The surface covered by this antibody Fv lay across several strands of a DtxR family transcriptional regulator (Mn-dependent transcriptional regulator/ferrous iron transport protein A) from Thermoactinomycetaceae. It took in nearby loops and part of a helix, and mixed nonpolar side chains with arginines and exposed backbone. Every structure and binding effect described here was computed, not measured.

Target sequence: MSECRVGTKGRIKNVQLKESYRNRVMDLGLTPGTEIEVVRKALLGDPIVIRFRGYQMGFRRSDVKGIQIETGN

Starting heavy and light chains: VH: QVQLQESGPGLVKPSETLSLTCAVSGHSISKDDNLGWIRQPPGRGLEWIGSILYDGRAFTNPSLKSRATISVDTSKNQFSLKLNSVTAADTAVYYCARRMSYEGGKFYWGQGTLVTVSS VL: DIQLTQSPSFLSASVGDRVTIICRASQGFYIILAWYQQKPGKAPKLLIYANDSLESGVPSRFSGSGSGTEFTLTISSLQPEDFATYYCQQLQMPPYTFGQGTKVEIK

In silico complex, binder last:
């Protein structure tokens, strides 16, 4: 997740997040099997905006290191 | 161009249900949309009422104490708000709003419609 | 839920002044904050989205910045048409709350 560029699409394989994010974002559906897309990043490439299940949320790349995605071929 | 238009009764009696519909034109409601309702009492600030996703998952502002229900009808390209047990405090301009996944994290707003709660 | 508090709630300034409005959040978030301008009797008008992106047709004297718990709207040189109430809104997570508003009057 942390090295993905704008337009990267994938499906969440595994989620390990800081506890400050965990309960709330997992309730919104940031969970294994969910499709995600990186849709924006700030000028320096961090923080980023991730789209999933109709939400768009801003994260620092360090905050999403624990999200593993599976991209298509 | 995508446009949003609120419709519904402009006058609602106390204790009854306020019911509004938002018609979407220029673009079909899709699974990437987040659909919302906002209100503003006269002379006061903006209040987020709630939102619904295409798949029916809805989130309402806890300040409304579960009185608000939001629904979507994709066959009519519309979404709706019902607010139960209204009082004069529910008098406001009501706006519908839509966030599309392709539009960079912003909501597009309707023009707004005034709903007055009065005997 | 993320609560937003604007400061000041009211401000009086002269044409040409630099105006700064602060939006403080109860929980830190990044990027997805909008600023609106509202004139009496009219719907709010989007000025800034995604914290620092200028909406089409909005003059370049408006700018946004910030992250975490503090976000700022700046008007670099206040114009007569900038009399309005300004609102911030967080779009990070539902409910997508607003600040209470900042009324700007010209002296």
């Amino acid at each position: 997740m942390s090295e993905c560029r704008v337009g990267t699409k994938g499906r969440i394989k595994n989620v390990q997040l800081k506890e400050s994010y965990r309960n709330r974002v997992m309730d919104l559906g940031l969970t294994p099997g969910t499709e995600i897309e990186v849709v924006r990043k700030a000028l320096l490439g961090d923080p980023i905006v991730i789209r999933f299940r109709g939400y768009q949320m801003g994260f620092r790349r360090s905050d999403v290191k624990g999200i593993q995605i599976e991209t298509g071929n | 161009q995508v446009q949003l238009q609120e419709s519904g009764p402009g006058l609602v009696k106390p204790s009854e249900t306020l019911s509004l519909t938002c018609a979407v034109s220029g673009h079909s409601i899709s699974k990437d949309d987040n659909l919302g309702w906002i209100r503003q009492p006269p002379g006061r600030g903006l209040e987020w009422i709630g939102s619904i996703l295409y798949d029916g998952r809805a989130f309402t502002n806890p300040s409304l104490k579960s009185r608000a229900t939001i629904s979507v009808d994709t066959s009519k390209n519309q979404f709706s708000l019902k607010l139960n047990s209204v009082t004069a405090a529910d008098t406001a301009v009501y706006y519908c709003a839509r966030r599309m996944s392709y539009e960079g994290g912003k909501f597009y707003w309707g023009q707004g419609t005034l709903v007055t709660v009065s005997s | 839920d993320i609560q937003l508090t604007q400061s000041p709630s009211f401000l009086s300034a002269s044409v040409g002044d630099r105006v700064t409005i602060i939006c403080r959040a109860s929980q830190g978030f990044y990027i997805i904050l909008a600023w609106y301008q509202q004139k009496p009797g009219k719907a709010p008008k989007l000025l800034i989205y995604a914290n620092d992106s200028l909406e089409s047709g909005v003059p370049s004297r408006f700018s946004g910045s910030g992250s975490g718990t503090e976000f700022t709207l700046t008007i670099s040189s206040l114009q007569p048409e900038d009399f309005a109430t300004y609102y911030c809104q967080q779009l990070q997570m539902p409910p997508y709350t607003f600040g209470q508003g900042t009324k700007v009057e010209i002296k």

Numbering runs sequentially along each chain rather than by an antibody scheme. Binder residues are marked heavy-chain or light-chain, and unmarked residues belong to the target. The starting design was the first baseline.

The first trial paired heavy-chain D32Y and M100E, and the prediction was that this variant may well bind the target more tightly than the baseline. Heavy-chain Asp32 had only grazed Arg51 and Gly54, whereas the tyrosine lay against Arg51, plausibly because an aromatic ring suits the broad face of an arginine. Heavy-chain position 100 remained at the fringe of Gln56. Hydrogen bonds also appeared from heavy-chain Asn34 and Arg57 to the target backbone at Gly54 and Asp27, respectively. Neither swap could be credited separately, and both entered the baseline.

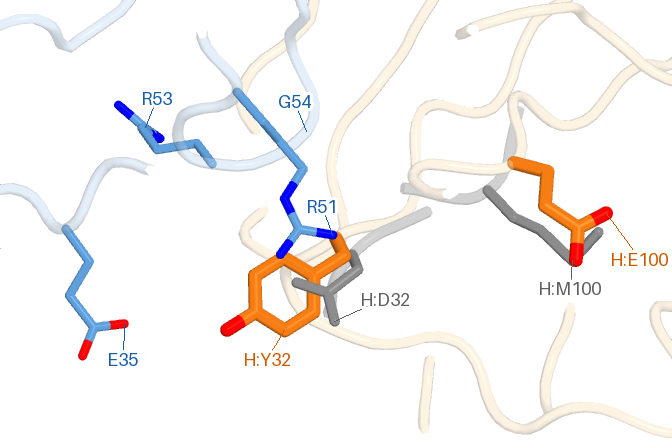
Heavy-chain D32Y and M100E are shown with target Glu35, Arg51, Arg53 and Gly54, with old side chains gray, new ones orange and target residues blue. The close-ups each come from a single predicted structure, whose polar contacts are dashed; the text goes by what most predictions agree on, which may be fewer bonds.

The binder with heavy-chain F59K and light-chain Q92N was expected to bind about as avidly as the baseline. Heavy-chain Phe59 had rested on Leu28, which the lysine merely brushed. Light-chain Asn92 preserved the glutamine's contact with Met57 and its hydrogen bond to the Gly58 backbone, suggesting that either amide could serve. The swaps were not kept.

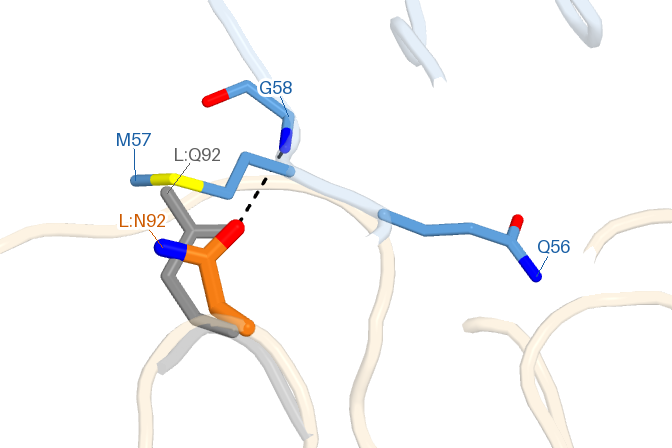
Light-chain Q92N is shown beside target Gln56, Met57 and Gly58.

With heavy-chain S101D and light-chain Y30D, the modelled association seemed to deteriorate sharply. Heavy-chain Ser101 had touched Arg51 and made a backbone hydrogen bond to Gln56, while light-chain Tyr30 had covered Pro47, Gly58, Phe59 and Arg60. The variant could not be placed reliably and was dropped. Burying carboxylates may have cost more than the nearby arginines could repay.

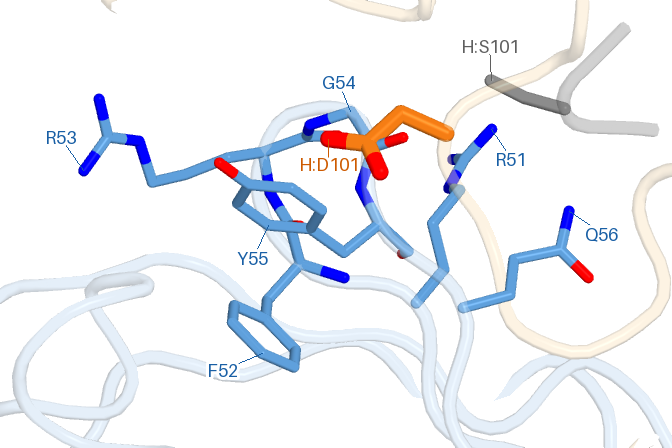
Heavy-chain S101D, laid onto the earlier pose, is shown with target Arg51 through Gln56.

The light-chain I32T and P95E variant was predicted to bind far less tightly than the baseline. Light-chain Ile32 had nestled against Val49, Gln56 and Met57, and light-chain Pro95 had scarcely reached Arg24. No dependable pose emerged, and the pair was discarded. A diminished nonpolar contact, a loop loosened by the loss of proline, or both could have been responsible.

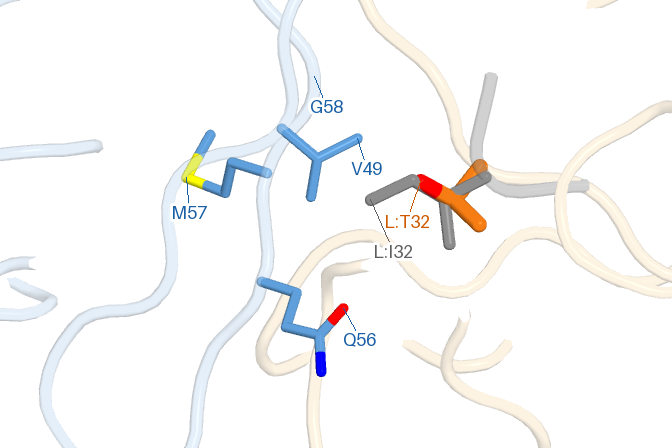
Light-chain I32T, laid onto the earlier pose, is shown with target Val49, Gln56, Met57 and Gly58.

The binder with heavy-chain D33N and L53F was expected to bind less avidly than the baseline. Heavy-chain Leu53 had spanned Arg53, Gly54 and Tyr55, but phenylalanine met only Tyr55, perhaps because a rigid ring fitted this turn poorly. Heavy-chain position 33 lost its faint contact with Gly54. Elsewhere, heavy-chain Glu103 gained a salt bridge to Arg40, while heavy-chain Lys31 lost its bridge to Glu35 and light-chain Ile31 left Pro47 and Ile48. The baseline stood.

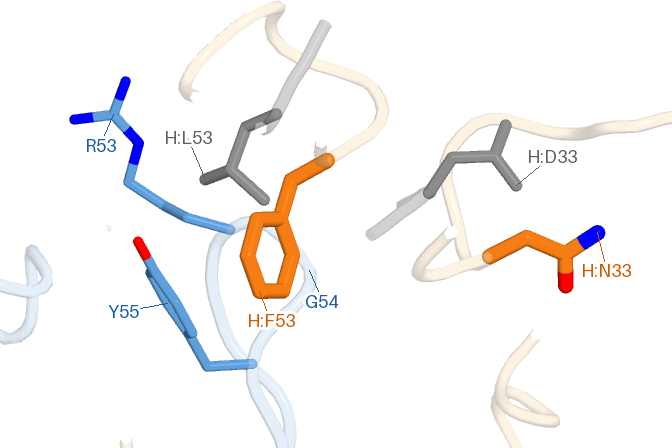
Heavy-chain L53F and D33N are shown with target Arg53, Gly54 and Tyr55.

With heavy-chain K31N, the computed association seemed to hold. The salt bridge to Glu35 gave way to glancing contacts with Arg53 and Gly54. Other contacts shifted both ways: light-chain Phe29 reached Tyr21, for example, while heavy-chain Asn34 lost its bond to Gly54. The bridge thus appeared dispensable, although the lysine stayed in the baseline.

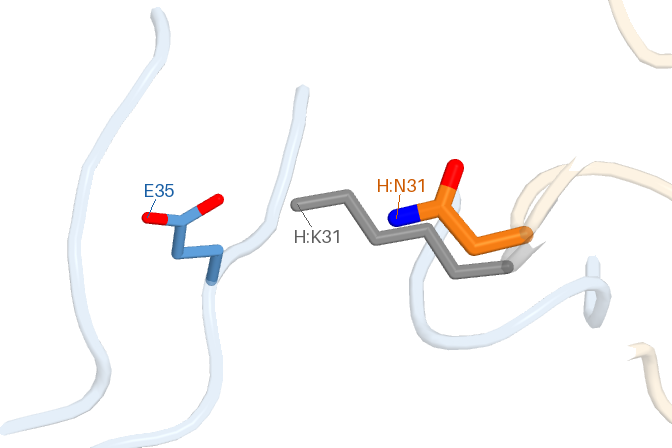
Heavy-chain K31N is shown with target Glu35.

Taken together, heavy-chain F59Y and light-chain P94I were predicted to make binding much weaker. Both original residues had leaned on Leu28, and light-chain Pro94 had also met Tyr55 and formed a backbone hydrogen bond with Arg24. The variant had no trustworthy pose and was set aside. Either an added hydroxyl or a reshaped loop might have disturbed the fit against the helix.

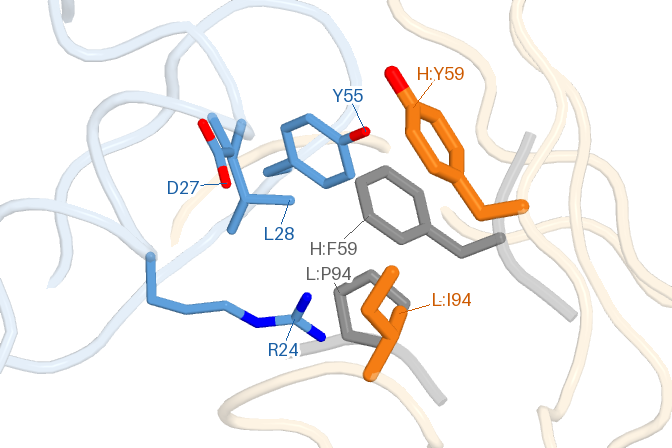
Heavy-chain F59Y and light-chain P94I, laid onto the earlier pose, are shown with target Arg24, Asp27, Leu28 and Tyr55.

The binder with heavy-chain E100H and light-chain P94V was expected to bind far less avidly than the baseline. It too lacked a reliable pose and was dropped. Heavy-chain Glu100 had only skimmed Gln56, whereas light-chain Pro94 had been well engaged. Two setbacks with branched replacements suggested that the proline's ring mattered, though neither trial isolated it.

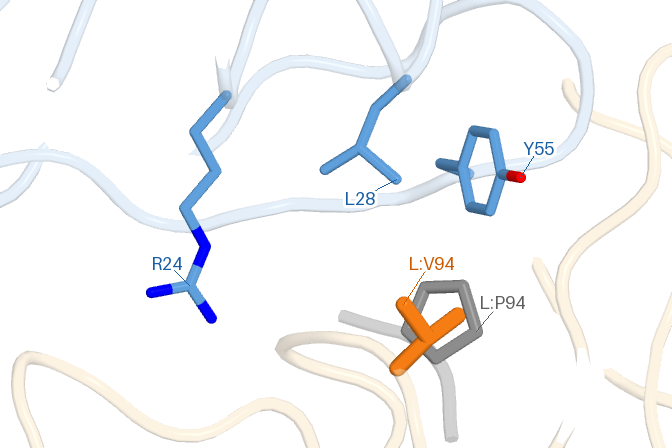
Light-chain P94V is shown with target Arg24, Leu28 and Tyr55.

With heavy-chain R57N and E103D, the modelled association seemed to improve. Heavy-chain Arg57 had bonded to the Asp27 backbone but sat near the like charge of Arg53; the neutral asparagine hydrogen-bonded to Tyr55 instead. Heavy-chain Glu103 had lacked a steady partner, whereas the shorter aspartate formed a salt bridge with Arg40. Backbone hydrogen bonds also appeared from heavy-chain Ser101 to Arg51, and from heavy-chain Gly104 and Gly105 to Gln56. Relief of repulsion and a better seated loop may both have contributed, and both swaps were carried forward.

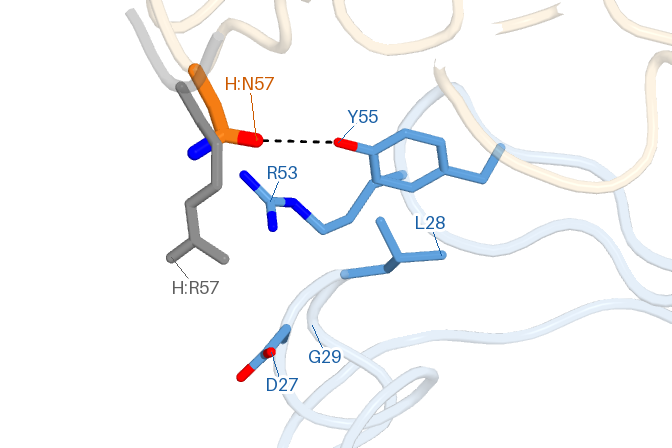
Heavy-chain R57N is shown with target Asp27, Leu28, Arg53 and Tyr55.

The heavy-chain R99Y and Y102N variant was predicted to bind less tightly than the new baseline. Both positions made only marginal contacts around Gln56, before and after, which explained little. Heavy-chain Ser101 gained contact with Gly54 but lost its backbone bond to Arg51, and heavy-chain Gly105 lost its bond to Gln56. The swaps may therefore have unsettled the loop indirectly, and they were not retained.

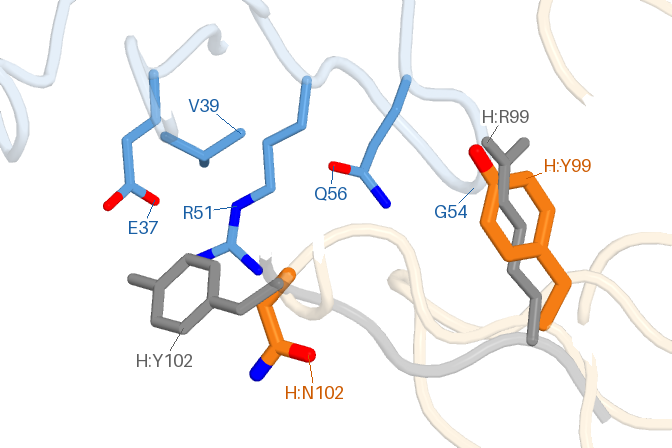
Heavy-chain Y102N and R99Y are shown with target Glu37, Val39, Arg51, Gly54 and Gln56.

The binder with light-chain I32S was expected to bind much less avidly than the baseline. Isoleucine had lain against Val49 and Met57, while serine found no lasting contact. Losses extended to the other chain, including the bridge from heavy-chain Asp103 to Arg40. This single swap, consistent with the earlier threonine trial, implied that nonpolar bulk here helped seat the whole interface. Isoleucine stayed.

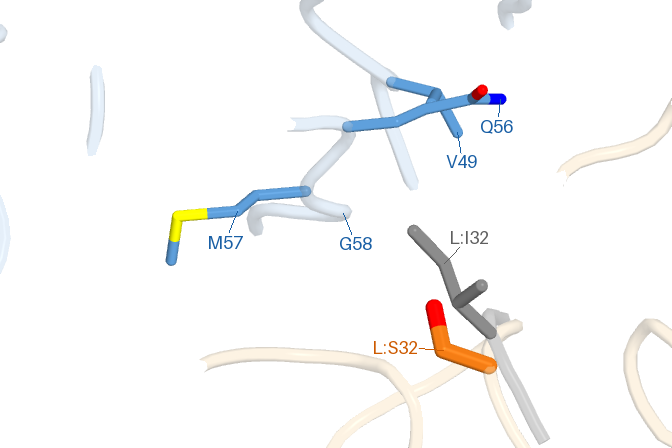
Light-chain I32S is shown with target Val49, Gln56, Met57 and Gly58.

With heavy-chain S101I, the computed association seemed to deteriorate severely. The serine had made a backbone hydrogen bond to Arg51, and the variant could not be positioned with confidence. Since isoleucine offers the same backbone groups, its branched bulk was the likelier obstacle. A need for a small residue would also fit the earlier aspartate result. Serine was retained.

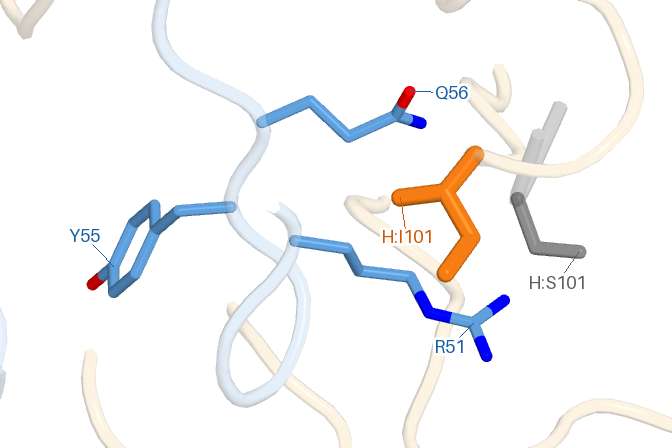
Heavy-chain S101I, laid onto the earlier pose, is shown with target Arg51, Tyr55 and Gln56.

Taken together, heavy-chain K31E and G104L were predicted to weaken binding greatly. Heavy-chain Lys31 had paired with Glu35, and heavy-chain Gly104 had bonded through its backbone to Gln56. Charge reversal might have repelled Glu35, or leucine might have strained the loop, but no credible pose was available to distinguish these explanations. Both swaps were discarded.

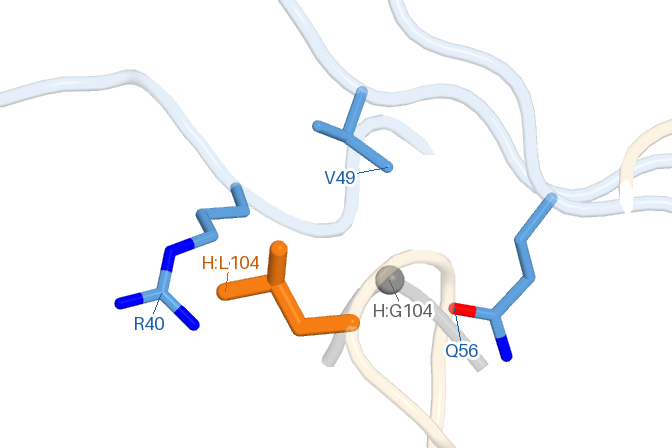
Heavy-chain G104L is shown with target Arg40, Val49 and Gln56.

The binder with light-chain L91T was expected to bind more avidly than the baseline. Leucine and threonine alike only brushed Gln56, so direct contacts did not explain the gain. The swap was carried forward.

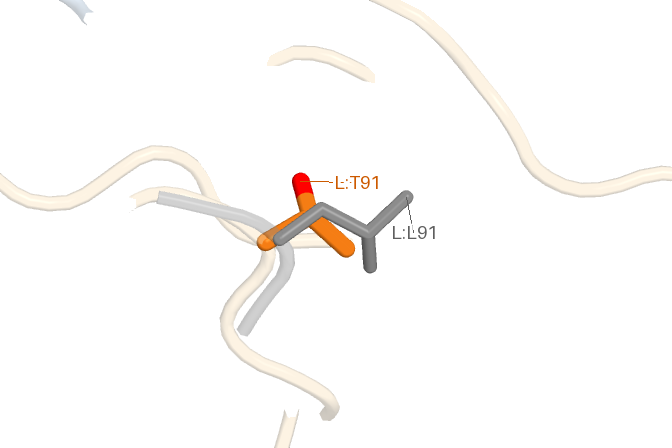
Light-chain L91T is shown, with no target residue near enough to be drawn.

With heavy-chain N57T and light-chain F29L, the modelled association seemed to deteriorate steeply. Heavy-chain Asn57 had hydrogen-bonded to Tyr55. Light-chain Phe29 had by now settled among Tyr21, Val25, Met57 and Phe59, with a backbone bond to Arg60. Leucine may have underfilled that hydrophobic patch, or threonine missed the hydrogen bond, but the variant gave no secure pose. The baseline was unchanged.

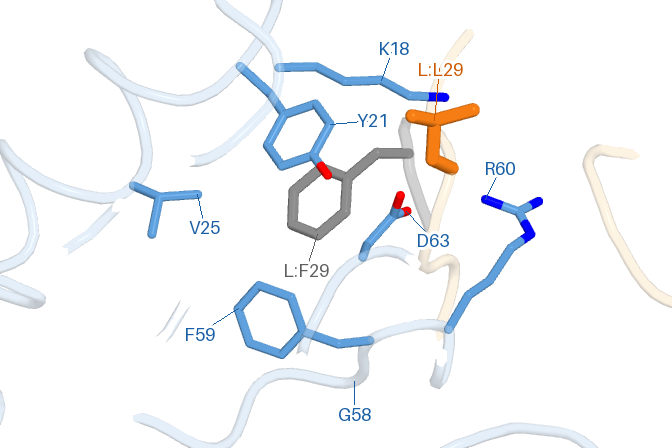
Light-chain F29L, laid onto the earlier pose, is shown with target residues including Tyr21, Val25, Phe59 and Arg60.

The light-chain S53L and Y96H variant was predicted to bind far less tightly than the baseline. Light-chain Ser53 had hydrogen-bonded to Arg40, which a leucine side chain cannot do, and light-chain position 96 lost its slight contact with Tyr55. Backbone bonds from heavy-chain Glu100 and Ser101 also vanished, as did the contact of heavy-chain Tyr102 with Val39. The damage could not be assigned to either swap, and neither was kept.

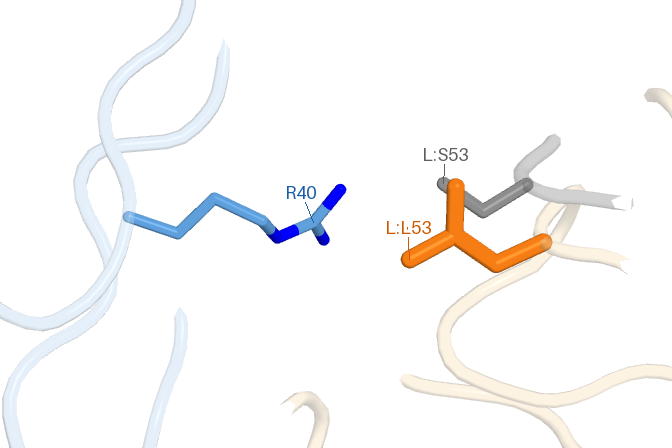
Light-chain S53L is shown with target Arg40.

The binder with heavy-chain G104L and light-chain Y30F was expected to bind less avidly than the baseline. Light-chain Phe30 preserved the contacts with Pro47 and Gly58. Heavy-chain Leu104 exchanged the glycine's backbone bond to Gln56 for contact with Arg40 and Val49. Heavy-chain Glu100 and Ser101 lost backbone bonds too, which new contacts with Arg51 and Gln56 apparently failed to offset. The pair was dropped. Because this leucine still allowed a pose, heavy-chain K31E may have contributed to the larger loss seen earlier.

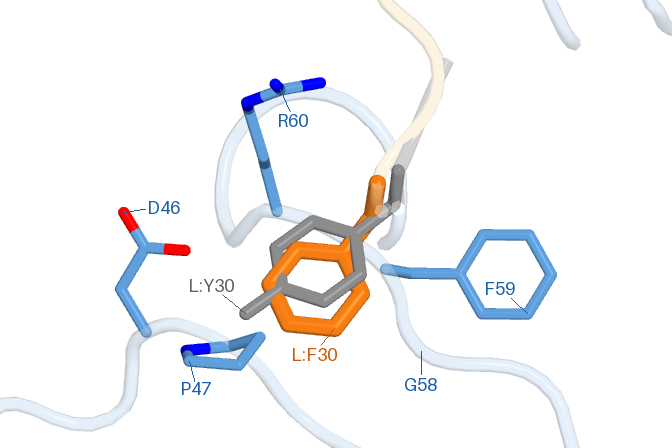
Light-chain Y30F is shown with target Asp46, Pro47, Gly58, Phe59 and Arg60.

The best design overall carried heavy-chain D32Y, R57N, M100E and E103D with light-chain L91T. It had a confidently modelled interface and was predicted to bind far better than the start.

Final sequences: VH: QVQLQESGPGLVKPSETLSLTCAVSGHSISKYDNLGWIRQPPGRGLEWIGSILYDGNAFTNPSLKSRATISVDTSKNQFSLKLNSVTAADTAVYYCARRESYDGGKFYWGQGTLVTVSS VL: DIQLTQSPSFLSASVGDRVTIICRASQGFYIILAWYQQKPGKAPKLLIYANDSLESGVPSRFSGSGSGTEFTLTISSLQPEDFATYYCQQTQMPPYTFGQGTKVEIK

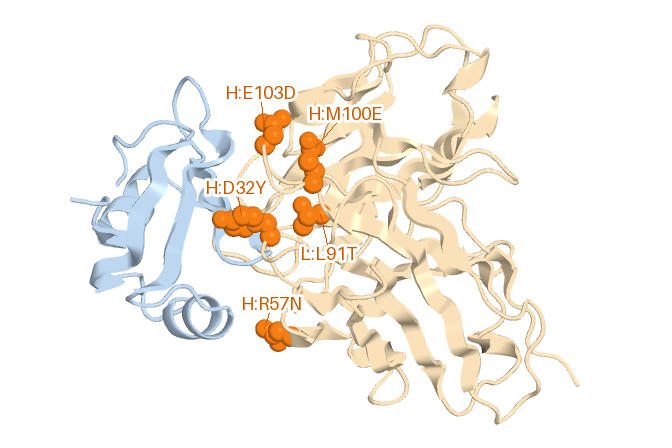
The whole final complex is shown with the target pale blue, the binder pale orange and side chains that differ from the start as orange spheres.

Against this target, the predictions favored a light chain that supplied nonpolar shape. The clearest case was light-chain Ile32 against Val49 and Met57. Paired swaps also supported aromatic rings at light-chain positions 29 and 30, light-chain Pro94 against Leu28 and Tyr55, and a hydrogen-bonding side chain at light-chain position 53 for Arg40. Threonine was preferred to leucine at light-chain position 91.

From the heavy chain, they favored a loop able to make backbone bonds to Arg51 and Gln56, with small residues at heavy-chain positions 101 and 104. The preferred combinations placed heavy-chain Tyr32 on Arg51, heavy-chain Leu53 across the Gly54 turn, neutral heavy-chain Asn57 by Tyr55 and acidic heavy-chain Asp103 by Arg40. They disfavored bulk at heavy-chain position 101, small polar residues at light-chain position 32 and, less certainly, acids introduced into closely fitted sites or opposite Glu35.